Designing a minibinder against the flagellar protein FliJ

Target, FliJ from Sphingomonadales (possibly one domain of it): MASQGELAEAQAATGKAQARLVEQEREIATKEGEVASLLAADALDFAGWRIALAVLGDLSTIGEIVTAETRDCERQEAERREQWRQEYAREEQATALLRKISRRMAEKRDDAAMLEVTSLHPRSDRSEA

Starting binder, 63 residues: MSEDEDVSPEEIEEKSEEVEELMKKLEEAPEEEKKELAEEIGPKNFQLAKNIARDGYKRAAEQ

Modelled complex:
Amino acid sequence: MASQGELAEAQAATGKAQARLVEQEREIATKEGEVASLLAADALDFAGWRIALAVLGDLSTIGEIVTAETRDCERQEAERREQWRQEYAREEQATALLRKISRRMAEKRDDAAMLEVTSLHPRSDRSEA
Amino acid sequence: MSEDEDVSPEEIEEKSEEVEELMKKLEEAPEEEKKELAEEIGPKNFQLAKNIARDGYKRAAEQ
């Protein structure tokens, strides 16, 4: 089915986006730890803190973008999955209908063949009583 | 609009000015006050960055 290939591509895109998000979250957590260490010191290294804070802000900005992109991929995957289900169901319904028609046509042939056999050996002509 | 993800441009500007004012205050503060100010600034700056990025992403997506 063509929609199965589209679903697989959407699943791959989602996986890639999720991996990117995990990596971004790891980078944020690392930088948050650096800020916490600076704040735990006896005296604040103001210059170091300003740099770490600026980097954390940039990572936060990137993180929001990556999060939104990941959610878009997940939404697209869900749409492709629904398309695939509908296409599969329609194909199964068509197959079932063809089987039903084929059985009816076979039954008609069998009925016609049986009628033909009956005409060659008419039982009503075998009166004994 | 406290935890609202769709803050207005006016709210973003107000939060930005607040963070800038706190940064100035931190630079001039005695050493014993710097740590408390830094602890206030950090979460506010982080949330502001999220608000700005989310607003920008939504506007780009609408185009």

The site comprises helical stretches of the target and a loop at A41 to L44. The starting binder's second helix brings M23, L26 and E27 against the target's F46, W49 and R50. Its third helix runs from that loop past the target's L53, G57 and T61 to E64 and beyond. All structures and outcomes here are predictions, and none comes from measured binding.

The first variant carries E31K, and computed binding goes down. Binder E31 hydrogen-bonds to the backbone of target L44. Lysine reverses the charge and cannot accept a hydrogen bond, which may explain why the complex is no longer modelled with confidence.

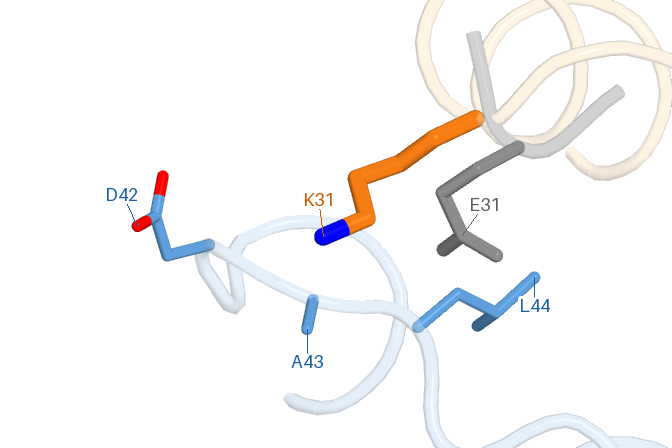
E31K near target D42, A43 and L44, with the old side chain gray, the new one orange and target residues blue. In every panel, a dashed line is a polar contact in that particular model; the text goes by what most predictions agree on, which may be fewer bonds.

Combining E31R, K50Q and R54L is predicted to diminish binding. The binder's original residues supply the bond to target L44, contact with target E64 and a salt bridge to E64, respectively. No reliable pose emerges, and the blame cannot be divided among the replacements.

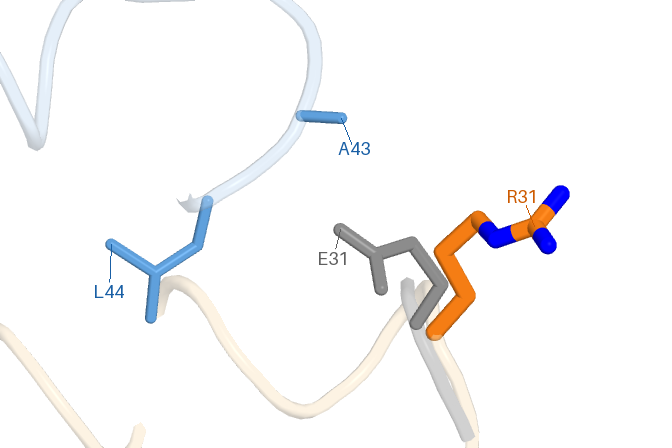
E31R, laid onto the earlier pose, near target A43 and L44.

E31W is inferior by the score. Tryptophan offers a broad nonpolar face but, like lysine, lacks an acceptor for the backbone of target L44. The binder's placement becomes uncertain.

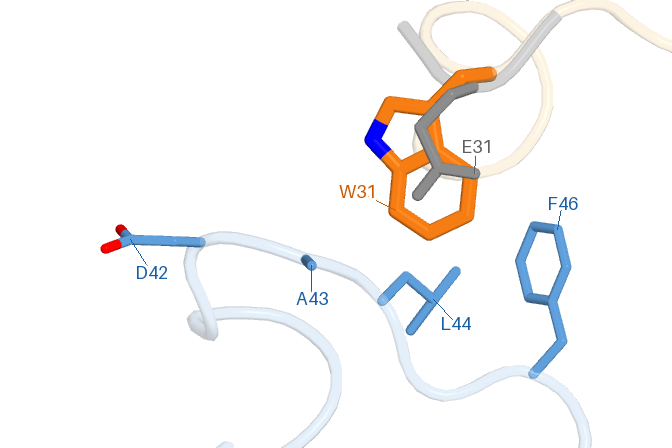
E31W with target D42, A43, L44 and F46.

With E27L comes a predicted loss. Binder E27 rests against target F46 and forms a salt bridge with target R50. Leucine could suit the ring but cannot pair with the charge, a plausible reason for the unsettled pose.

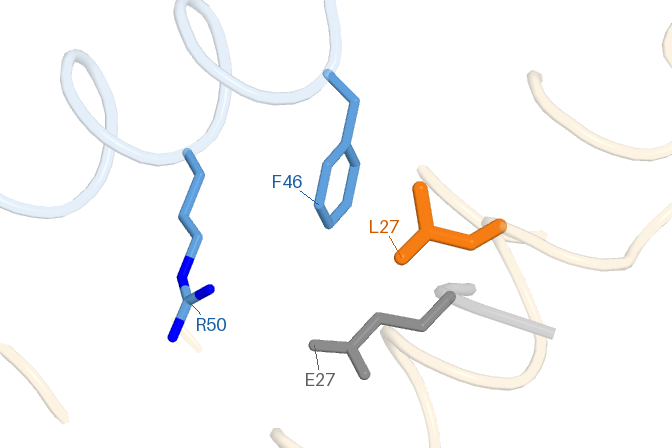
E27L beside target F46 and R50.

A38L is predicted to be damaging. The binder's small alanine lies against target W49, where leucine may simply not fit, though the model is too uncertain to show a clash.

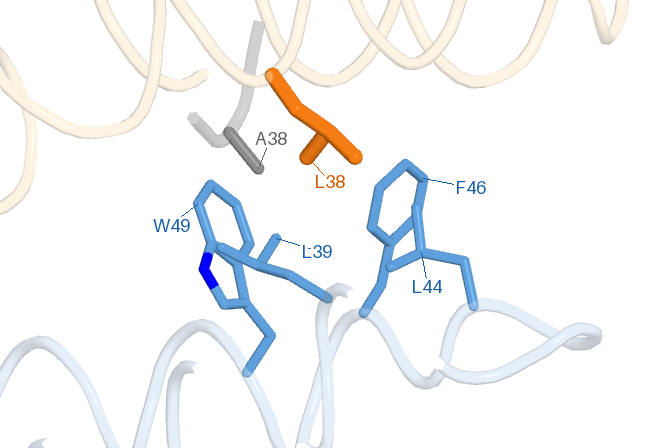
A38L among target L39, L44, F46 and W49.

When E27L, E31Y and A49Y are made together, computed binding falls. The variant gives up both binder glutamates and puts a ring where alanine meets target G57. It has no dependable pose, and since E27L is unfavorable alone, it says little about either tyrosine.

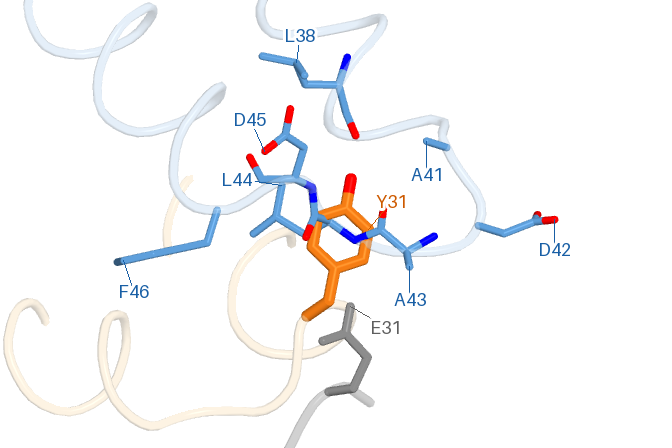
E31Y, laid onto the earlier pose, by the target's A41 to F46 stretch.

The set E31M, N45L and Y57I is also a predicted loss. It replaces the binder's link to target L44, its asparagine against target L53, and a tyrosine that touches target A68 and hydrogen-bonds to D72. Losing polar groups may be the cost, but no trustworthy structure confirms this.

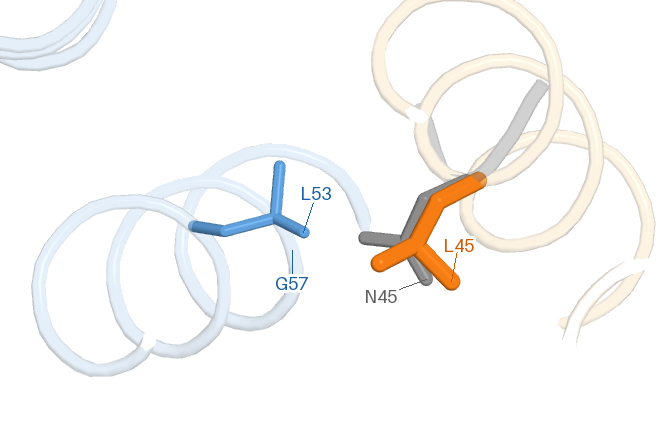
N45L, laid onto the earlier pose, near target L53 and G57.

A53H is predicted to diminish binding. Binder A53 sits against target T61 and E64, and a ring may hold the helices apart. The resulting arrangement is unresolved.

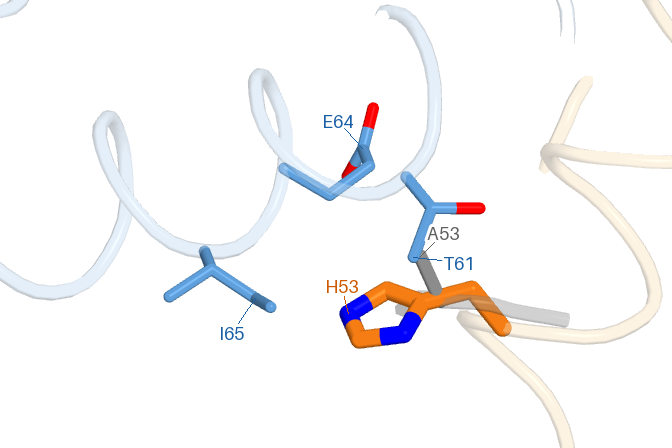
A53H facing target T61, E64 and I65.

A53N likewise lowers computed binding and leaves the pose in doubt. Asparagine is smaller than histidine but still larger and more polar than alanine, suggesting a snug spot best filled by a methyl group.

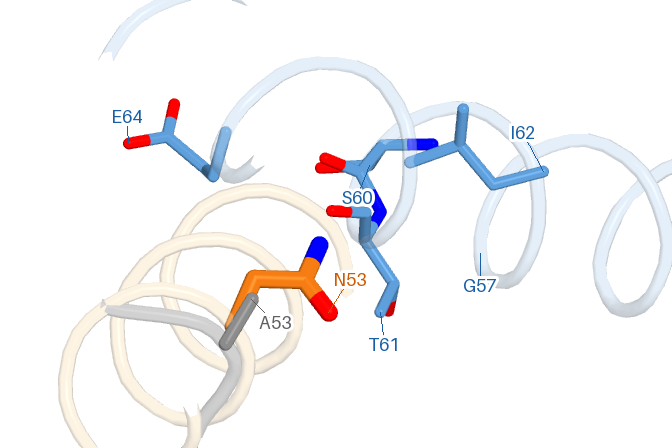
A53N, laid onto the earlier pose, near target G57, S60, T61 and E64.

A49Q is predicted to boost binding. Glutamine keeps the alanine's contact with target G57, and binder M23 now also reaches target L53. Glycine's lack of a side chain may leave room for a longer, flexible neighbor, although no new hydrogen bond from Q49 explains the gain. This variant becomes the best design so far.

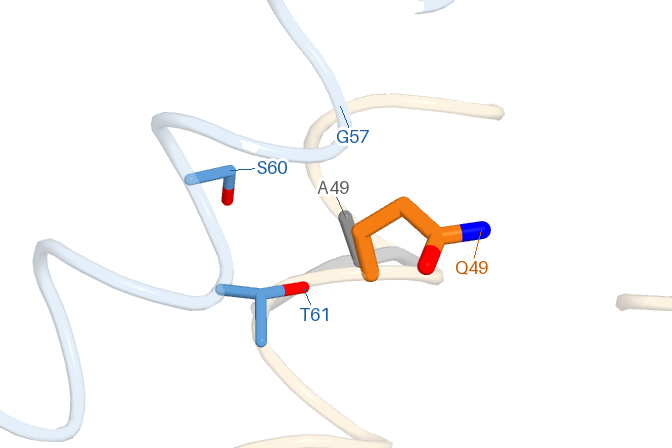
A49Q opposite target G57, S60 and T61.

Adding L26Q makes computed binding go up. Glutamine touches target F46 and W49 just as leucine does. Elsewhere, binder I41 gains target L53 while binder M23 loses W49. These contacts do not clearly account for the benefit, but the replacement is carried forward with A49Q.

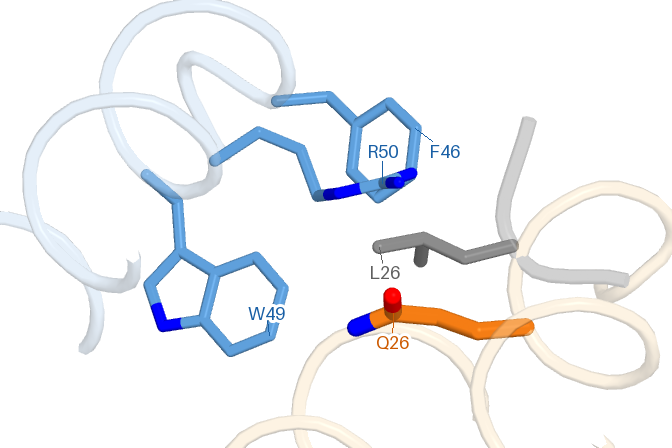
L26Q beside target F46, W49 and R50.

The next variant combines Q26L, N45Y and K50L, and is superior by the score. Restored binder L26 still meets target F46 and W49. Binder Y45 retains the asparagine's contact with target L53 and also lies along target R50 and hydrogen-bonds to it, a natural role for a ring bearing a hydroxyl. Binder L50 trades the lysine's backbone hydrogen bond to target S60 and its contact with E64 for packing against S60 and T61.

The pose shifts as well. Binder M23 picks up target F46 and W49 but leaves L53, and binder K34 reaches target L44. Binder E27 loses its salt bridge to R50, and binder I41 leaves W49. Since glutamine outperforms leucine at position 26 in the preceding comparison, the gain probably stems from Y45, L50 or both, but neither is tested alone. All three replacements join Q49 in the best design so far.

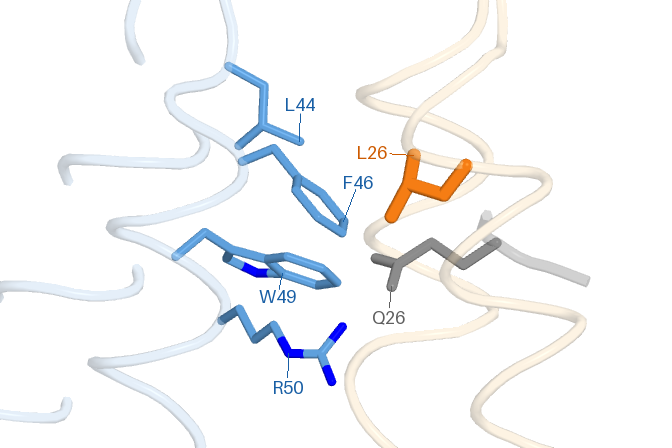
Q26L with target L44, F46, W49 and R50.

L26M sends computed binding sharply down. Binder L26 lies against target F46 and W49, whereas with methionine no credible complex forms. Polar glutamine is accepted here in the earlier design, so hydrophobicity alone is no guide, and the contacts leave this drop unexplained.

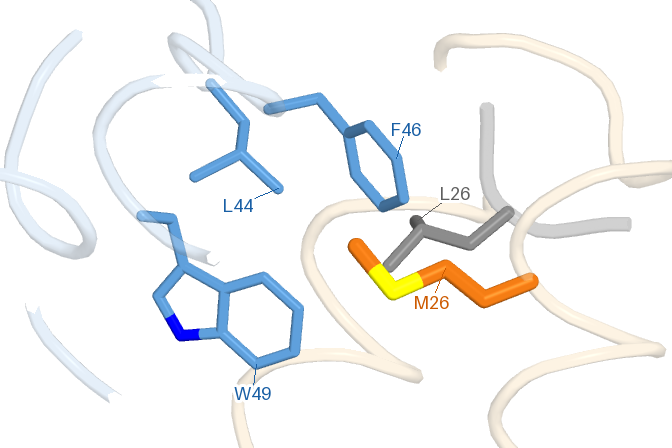
L26M near target L44, F46 and W49.

Together, K35Y, F46L and L50S give a large predicted loss. Binder Y35 keeps the lysine's hydrogen bond to the backbone of target A41, adds one to the L44 backbone, and touches A43 and L44. Binder L46 meets target L53 and L56, where phenylalanine meets L56 and G57. Binder S50 exchanges packing against target S60 and T61 for a hydrogen bond to E64.

In the shifted pose, binder E27 regains its salt bridge to target R50, binder I41 returns to W49, and binder A53 to E64. However, binder M23 and E27 both leave target F46, and M23 also leaves R50. The extra polar contacts may not repay the lost packing, though no single replacement can be blamed.

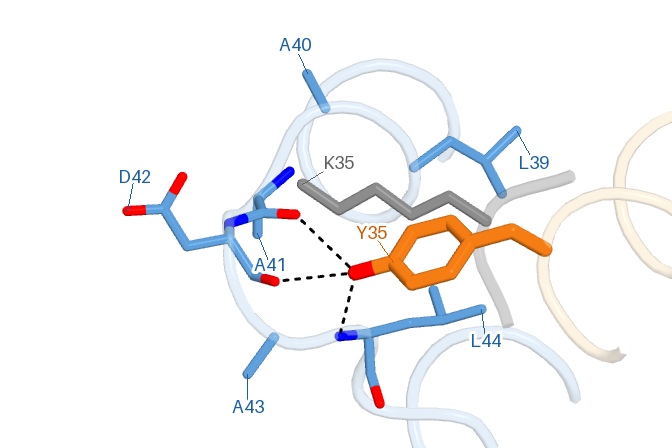
K35Y along target L39 to L44.

Y45W is predicted to be very damaging. Binder Y45 fits against target R50 and L53 and hydrogen-bonds to R50. Tryptophan is bulkier and lacks the hydroxyl, and either difference could be why the binder finds no convincing position.

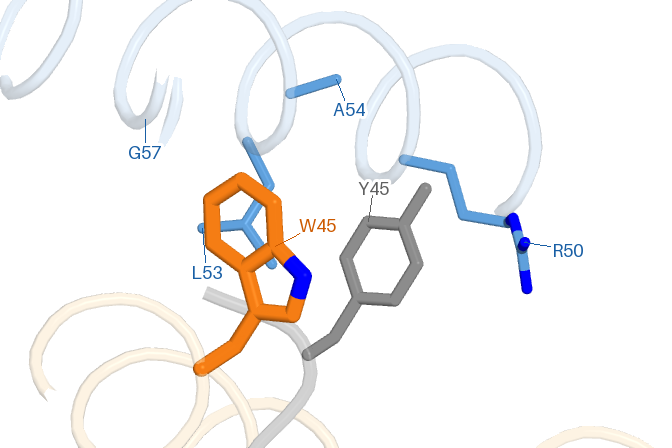
Y45W among target R50, L53, A54 and G57.

For K35S, computed binding drops steeply and the pose becomes unreliable. Binder K35 hydrogen-bonds to the backbone of target A41, which serine is probably too short to reach.

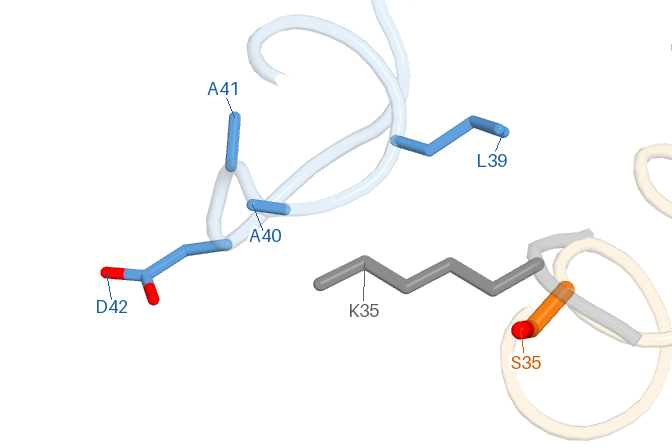
K35S, laid onto the earlier pose, near target L39, A40, A41 and D42.

The best design overall differs from the start by N45Y, A49Q and K50L. It is far superior by the score, and its interface is predicted with confidence.

Final binder: MSEDEDVSPEEIEEKSEEVEELMKKLEEAPEEEKKELAEEIGPKYFQLQLNIARDGYKRAAEQ

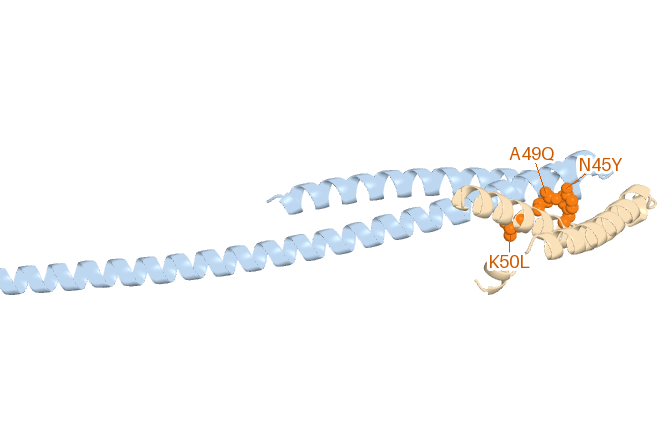
The whole final complex, with the target pale blue, the binder pale orange and side chains that differ from the start as orange spheres.

The predictions favor a binder that covers the target's F46 and W49, here using M23, L26, E27 and a small A38. Glutamine can serve at binder position 26, at least in the earlier pose, while methionine is best avoided. At the target's loop, they favor binder E31 bonding to the L44 backbone and a long donor such as K35 reaching the A41 backbone.

Along the target's helix, the preferred combination has binder Y45 against R50 and L53, binder F46 against L56 and G57, and binder L50 against S60 and T61. Glutamine suits binder position 49, where it ends up beside target A54. Binder A53 stays small against target T61, R54 pairs with target E64, and Y57 covers target T61, I62 and I65, though binder positions 46, 50, 54 and 57 are never varied alone. The models argue against enlarging binder A38, A53 or Y45, shortening K35, or exchanging E27 and E31 for nonpolar residues or E31 for a basic one.